A lone phenylalanine sat in a loop between helices of the target, an acyl carrier protein from Planctomycetota. That loop and its flanking helices formed the site for a nanobody binder. All structures and binding outcomes described here were computed, and none was measured in an experiment.

Target sequence: MQNLNETVLAVVLDVVQDKSPEVEAVRPEQSLVEDLGLGSLDLARIIAKLEMKLSVDPFAELVAVTSIRTPGDLIAAYDKCLSGETSAEEEASEDSPAPRGRSNLASQRELRQKSRGE

Starting nanobody, numbered sequentially rather than by an antibody scheme: QVQLQESGGGLVQAGDSLRLSCAASGRISPFDIFGWFRQAPGKEREFVAASEQEGTKIDSVKGRFTISRNNAKNTVYLQMNSLKPEDTAVYYCVAFTYPSNRGRLKLGFGIYWGQGTQVTVSS

Co-folded model of the target and the binder:
Amino acid sequence: MQNLNETVLAVVLDVVQDKSPEVEAVRPEQSLVEDLGLGSLDLARIIAKLEMKLSVDPFAELVAVTSIRTPGDLIAAYDKCLSGETSAEEEASEDSPAPRGRSNLASQRELRQKSRGE
Amino acid sequence: QVQLQESGGGLVQAGDSLRLSCAASGRISPFDIFGWFRQAPGKEREFVAASEQEGTKIDSVKGRFTISRNNAKNTVYLQMNSLKPEDTAVYYCVAFTYPSNRGRLKLGFGIYWGQGTQVTVSS
Repeated sequence: MQNLNETVLAVVLDVVQDKSPEVEAVRPEQSLVEDLGLGSLDLARIIAKLEMKLSVDPFAELVAVTSIRTPGDLIAAYDKCLSGETSAEEEASEDSPAPRGRSNLASQRELRQKSRGE
Repeated sequence: QVQLQESGGGLVQAGDSLRLSCAASGRISPFDIFGWFRQAPGKEREFVAASEQEGTKIDSVKGRFTISRNNAKNTVYLQMNSLKPEDTAVYYCVAFTYPSNRGRLKLGFGIYWGQGTQVTVSS
């Protein structure tokens, strides 16, 4: 779990640095909008990258994406997901490879991996 | 659910232009964000561009790539100009689906990927 904090902060920093290269670090308590100057498109980028690195999506069924205001909120959302807090309806989805959009993260990763192998 | 189908990839020479298309189908709303990522051989998938239905757009390839949308056709485009060998990658369409304005803590944010289209730029 220590790597979770570092992973999230590094991804947020990468996105911030595209706009503000002088920024050397981000802190969990900073406002994504007010302190770091990020918008909804930037948040979508961050979540996509975190899904690729962590292989989970807390915003489908555990955490409302509209509740995310800080990197600390992102850390908490991914920690909740990685610690095994899931609704009973989604717990088996990893074994059901159905390429039907967002309903199954494992299906999306499998699809991407297959595309690379071709 | 959203299904995405890319097209328009191919082999081109440095300096050429290419236009990628991504047709979206399924449950699409005006709050959804569409964009492009790419993955070069041996590298992580990286952000290229994204656009809201109306207004805000961002991109990482300043001055060369332009994202646009035809909302009536649920299609997003990536116009790639002045292509370089370093632009060689698989280009993936992505959709970010947002919950409706029902309630403050609405669940259901989603990320959907296309299968990708290969762009190869020879020198």

At the start, the binder's CDR3 lay along the target's F59 loop and reached the helical residues A44, I47, A48, E51 and V65. CDR1 and CDR2 gathered around target L41, while the framework met target R45, M52 and K53. Each candidate was made from the running best and compared with it.

## Candidate 1: Y98D

Y98D, in CDR3, seemed to hurt predicted binding badly. The tyrosine had rested against target V65, whereas the aspartate found no lasting partner and the binder shifted. A short, charged side chain was probably a poor substitute for a ring beside a nonpolar valine.

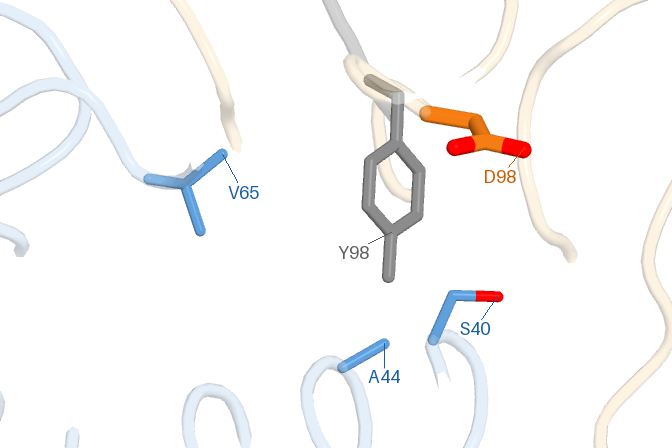
Y98D near target S40, A44 and V65, with the old side chain gray, the new one orange and target residues blue. Only one of the repeated predictions is pictured each time, with dashes for its possible hydrogen bonds; a bond that most other predictions lack is treated as absent in the text.

## Candidate 2: F109Y

With the CDR3 mutation F109Y, the binder was expected to bind far less strongly. F109 had nestled among target I47, F59 and V65, its backbone hydrogen-bonded to that of F59. The variant could not be placed reliably, perhaps because this greasy pocket offered neither room nor a partner for a hydroxyl.

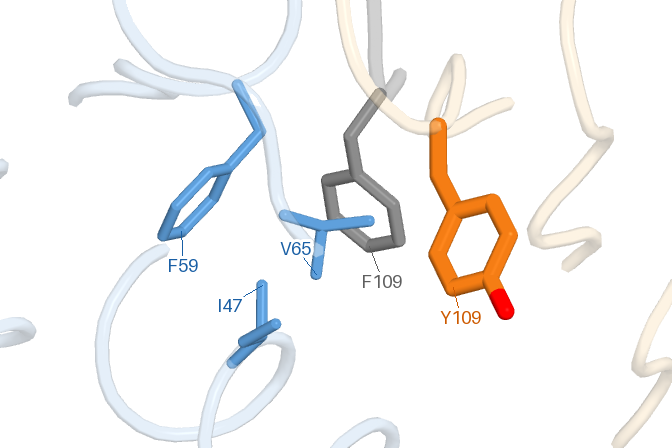
F109Y with target I47, F59 and V65.

## Candidate 3: G108Q

After G108Q, in CDR3, the binder was predicted to bind much more loosely. The glycine had made main-chain hydrogen bonds with target F59 and A60. Glutamine lay against A60 and bonded to its backbone, but the link to F59 was gone and the pose moved. The close pairing of backbones may have depended on glycine's small size and flexibility.

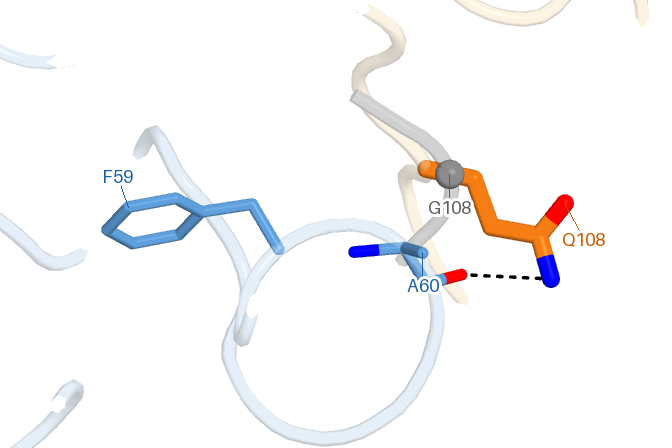
G108Q by target F59 and A60, with the old binder overlaid on the new pose.

## Candidate 4: I58E

The computed outcome of I58E, in CDR2, was an improvement in target engagement, and this candidate became the running best. Isoleucine had touched target L41, while glutamate made no steady contact. As the binder resettled, its T56 also left L41, but its F47 and A50 closed onto that leucine and its F109 reached target A44. The gain may have come from this repacking.

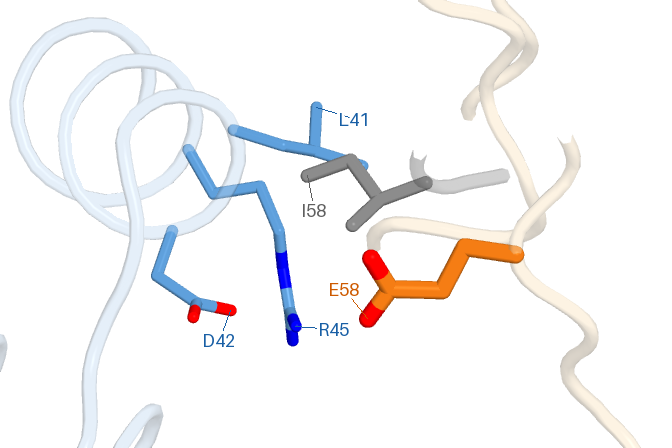
I58E near target L41, D42 and R45.

## Candidate 5: R102P and R104L

In predicted binding, the variant with R102P and R104L in CDR3 was essentially unchanged, and it was not kept. Binder R102 had only grazed target S103, and R104 had no regular partner. In a shifted pose, the proline brushed target T66 and the leucine's backbone hydrogen-bonded to it, with no evident net benefit.

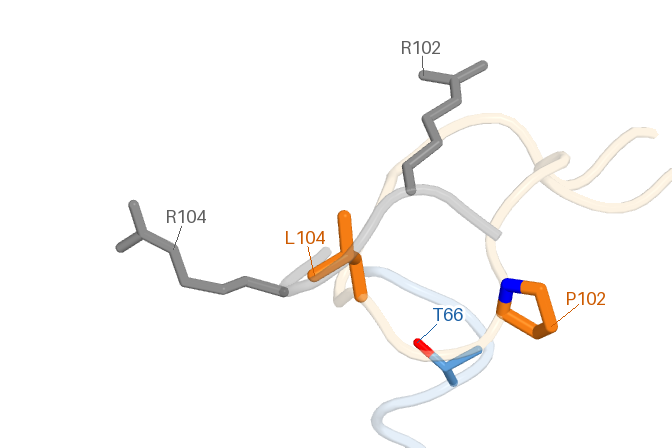
R102P and R104L near target T66, with the old binder overlaid on the new pose.

## Candidate 6: E52G

Modelled binding after E52G, in CDR2, was weaker. The glutamate's hydrogen bond to target S40 gave way to a faint touch between glycine and target L41. The binder moved, and its I33 and E54 took up S40, but its F47 and A50 left L41 and its F109 left target A44. The new contacts apparently did not repay those losses.

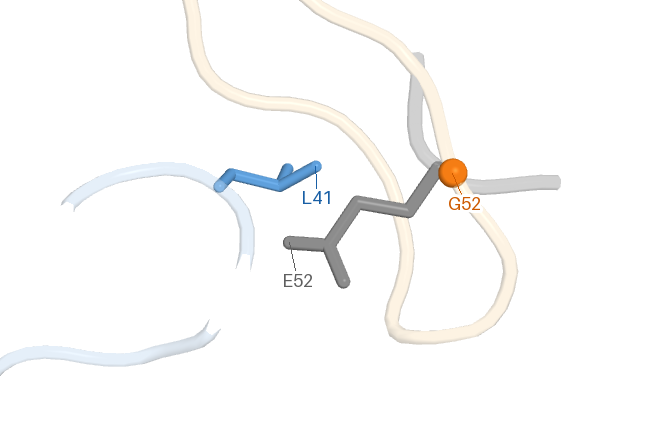
E52G beside target L41, with the old binder overlaid on the new pose.

## Candidate 7: G108Y

G108Y appeared to do great harm to predicted binding. Tyrosine spread over target F59, A60, E61, V63 and A64, but glycine's backbone bonds disappeared. In the altered pose, binder L107 lost target E61 and V63, and binder F47 lost target L41. As with glutamine, added side-chain contact seemed a poor trade for backbone pairing.

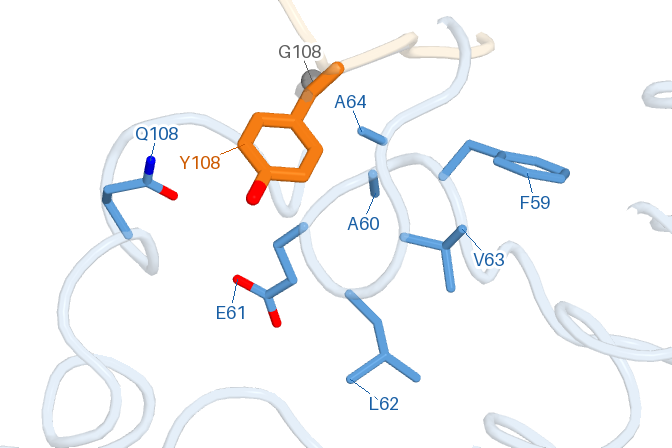
G108Y along target F59 to A64, with the old binder overlaid on the new pose.

## Candidate 8: A50S and G103N

Given A50S in CDR2 and G103N in CDR3, the binder was predicted to hold the target far less strongly. A50 had leaned on target L41, and G103 had made no stable contact. The variant had no trustworthy pose. Serine may have disturbed a nonpolar contact, or asparagine may have restricted the loop, but the effects could not be separated.

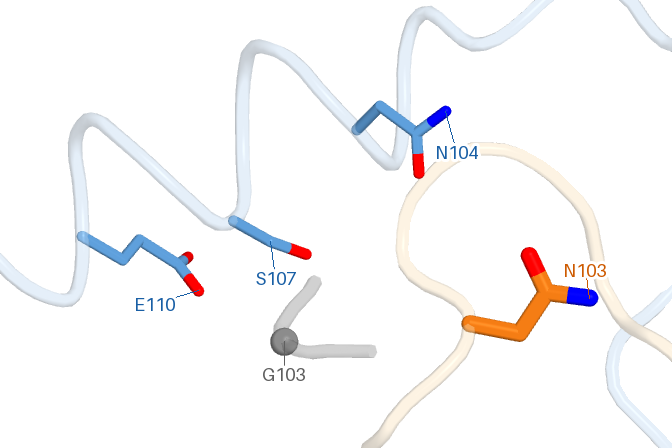
G103N near target N104, S107 and E110, with the variant overlaid on the earlier pose.

## Candidate 9: F109L

After F109L, the modelled binder bound much more loosely. Leucine kept target A44 and I47 but lost F59 and V65, along with the backbone bond to F59. The binder shifted, its W113 gaining target A48 while its F47 and L107 shed contacts. Being hydrophobic was apparently not enough without the reach and flat shape of the ring.

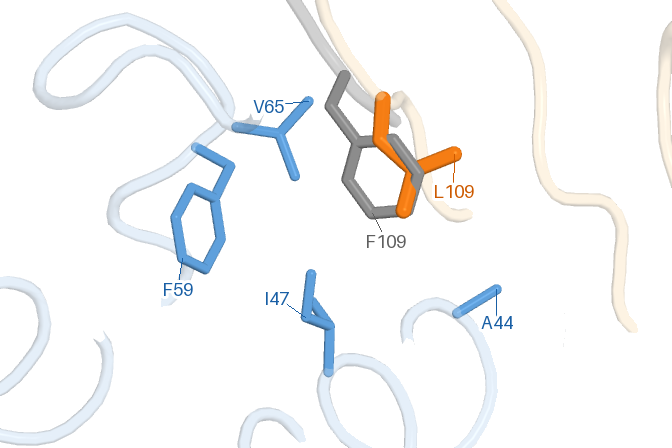
F109L among target A44, I47, F59 and V65.

## Candidate 10: R104T

R104T brought no real change in computed engagement of the target, so the running best stood. Neither arginine nor threonine held a steady contact, which suggested that this side chain lay outside the working interface.

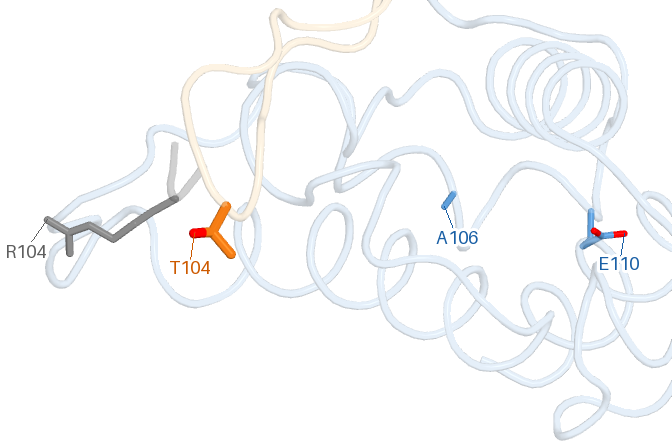
R104T with target A106 and E110.

## Candidate 11: E58L and F109I

As a binder, the variant combining E58L and F109I was predicted to be severely impaired. E58 had no fixed partner, whereas F109 had filled the space among target A44, I47, F59 and V65. No dependable pose emerged. Loss of the ring was a plausible cause, though this candidate also replaced the helpful glutamate.

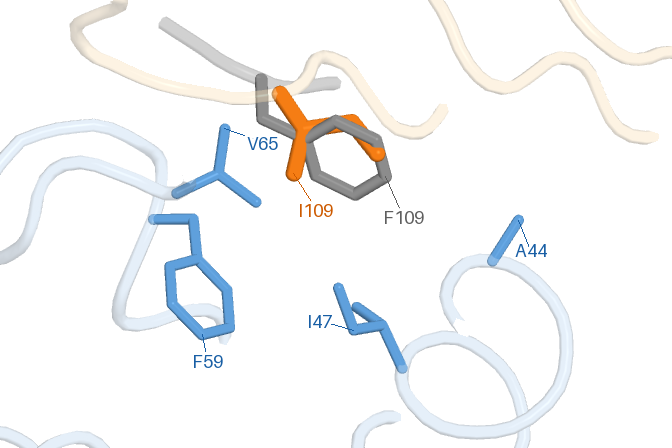
F109I among target A44, I47, F59 and V65.

## Candidate 12: R102F and F109Y

Predicted binding after R102F and F109Y was far weaker, and the binder's placement was uncertain. R102 had merely skimmed target S103, while F109 had occupied the pocket beside target F59. F109Y alone had been very damaging in the starting design, so it probably sufficed here too.

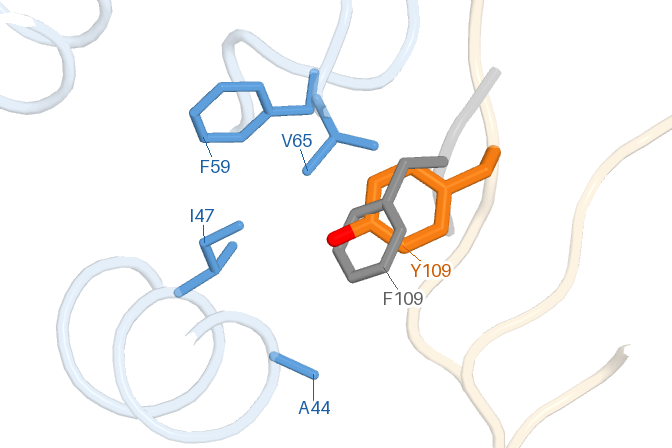
F109Y with target A44, I47, F59 and V65, the variant overlaid on the earlier pose.

## Candidate 13: R104L

R104L alone seemed not to matter for predicted binding and was not carried forward. Leucine just brushed target T66, where arginine had held nothing. Charged, polar and nonpolar residues had now fared alike here, as would be expected of a peripheral position.

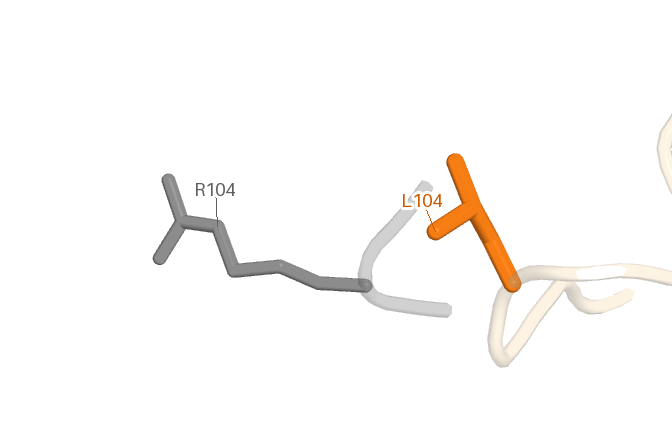
R104L with the old binder overlaid on the new pose and no target residue close enough to draw.

## Candidate 14: F109I

Carrying F109I alone, the binder was expected to bind far less strongly. The ring's contacts with target A44, I47, F59 and V65 gave way to a complex that could not be modelled with confidence. The substitution was thus damaging even with binder E58 intact, presumably because a branched side chain could not fill a pocket suited to a ring.

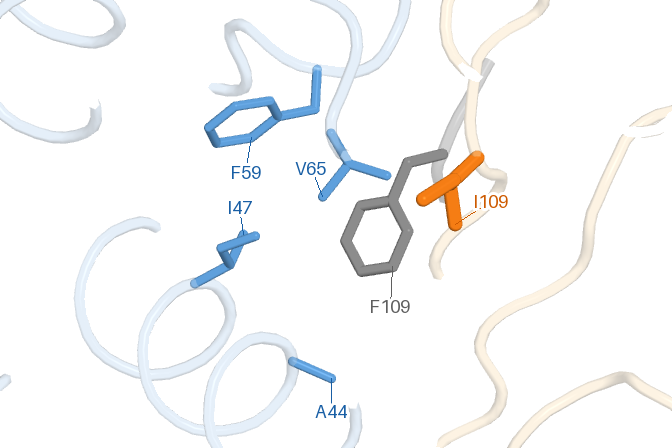
F109I with target A44, I47, F59 and V65, the variant overlaid on the earlier pose.

## Candidate 15: L107T and G110R

The predicted outcome of L107T with G110R, both in CDR3, was better engagement, and the pair joined I58E in the running best. Leucine had lain against target E61, V63 and A64, and threonine instead covered E61, L62 and V63. Where glycine had made no lasting contact, arginine rested on target A60 and formed a salt bridge with E61. Charge pairing was an attractive explanation, but neither mutation was tested alone.

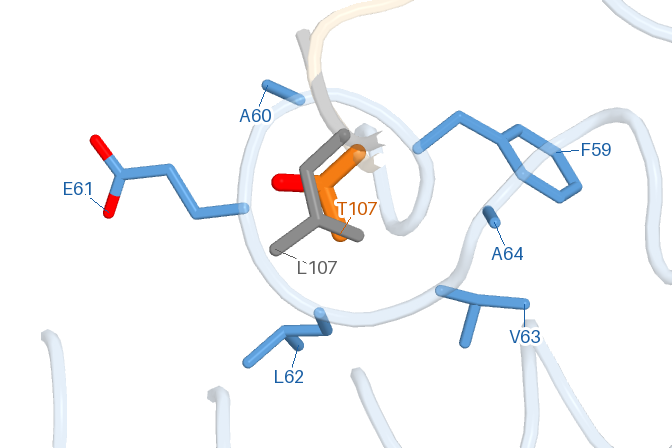
L107T along target F59 to A64.

## Candidate 16: T107K and G108R

After T107K and G108R, the binder was computed to bind much more loosely. Lysine gave up threonine's hold on target E61, L62 and V63 for a glancing touch on F59. Arginine bonded to the backbone of target A60, but binder positions 108 and 109 both lost their backbone bonds to F59. Binder L105 also left target S67, while binder Y98 gained a bond to the backbone of target S40. The result fitted a need for glycine at 108, although the lysine may have contributed.

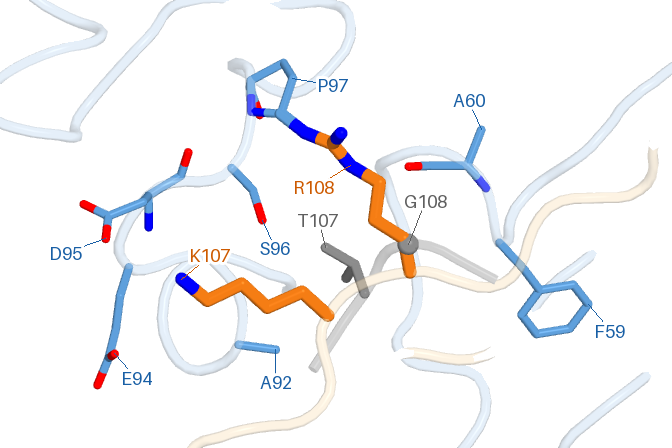
T107K and G108R near target F59, A60, E94 and D95, with the old binder overlaid on the new pose.

## Candidate 17: K106P and F109V

In modelled binding, the variant with K106P and F109V in CDR3 was greatly impaired, and it had no reliable pose. K106 had lightly touched target A64, V65 and T66. Valine was probably too small for the pocket that F109 had filled, but proline could also have distorted the loop.

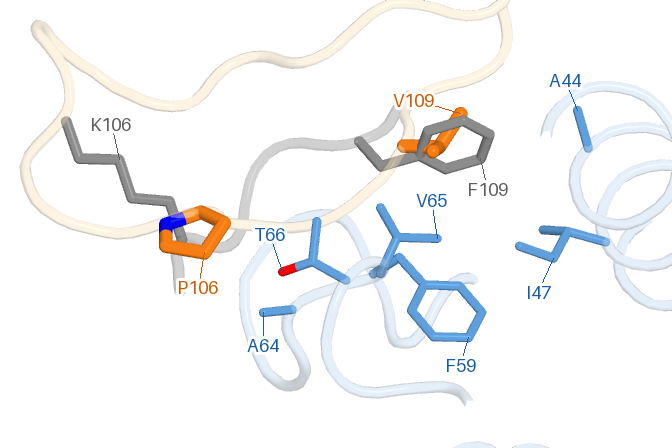
K106P and F109V with target A44, I47, F59 and A64 to T66, the variant overlaid on the earlier pose.

## Candidate 18: Y98F and I111T

Binding after Y98F and I111T, both in CDR3, was predicted to be weaker. The pose changed, and the ring at 98 moved from target V65 to S40. Isoleucine had sat against target I47 and A48, whereas threonine scarcely reached target E51. Either the missing hydroxyl at 98 or the reduced nonpolar surface at 111 could have been responsible.

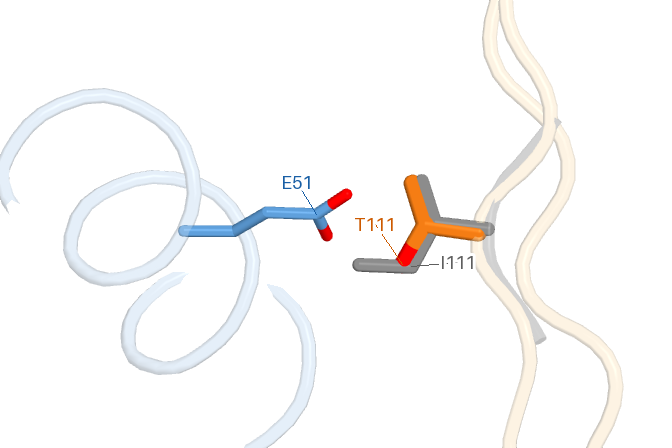
I111T beside target E51, with the old binder overlaid on the new pose.

## The overall best and its lessons

Candidate 15 was the overall best, carrying I58E, L107T and G110R. Its predicted binding was far better than that of the start, and its interface was modelled with confidence.

Final sequence: QVQLQESGGGLVQAGDSLRLSCAASGRISPFDIFGWFRQAPGKEREFVAASEQEGTKEDSVKGRFTISRNNAKNTVYLQMNSLKPEDTAVYYCVAFTYPSNRGRLKTGFRIYWGQGTQVTVSS

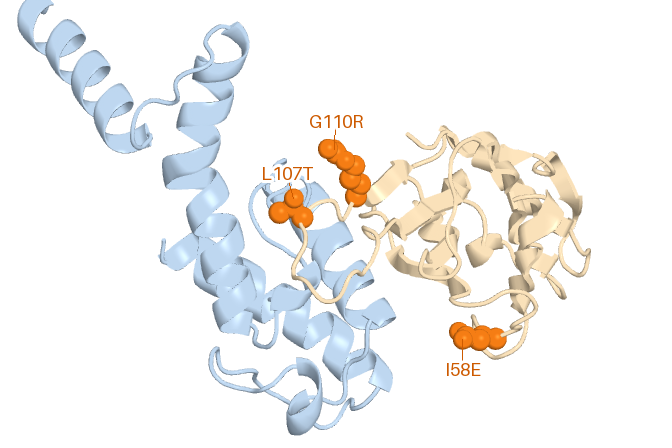
The whole final complex, with the target pale blue, the binder pale orange and the side chains changed by I58E, L107T and G110R as orange spheres.

Above all, the predictions favored a CDR3 that paired its backbone with target F59 and A60. This meant glycine at binder position 108 and phenylalanine at 109, seated among target A44, I47, F59 and V65. Nonpolar contacts surrounded that core: binder Y98 on target V65, binder I111 on target I47 and A48, and binder I33, F47 and A50 on target L41.

At the edges, the predictions favored glutamate at binder position 58, and threonine at 107 together with arginine at 110, facing target E61. They also preferred glutamate to glycine at 52, although its bond to target S40 was not among the final contacts. Binder position 104 tolerated each residue tried. The changes to avoid, by these predictions, were a bulky side chain at 108, a hydroxylated ring or an aliphatic residue at 109, and aspartate at 98.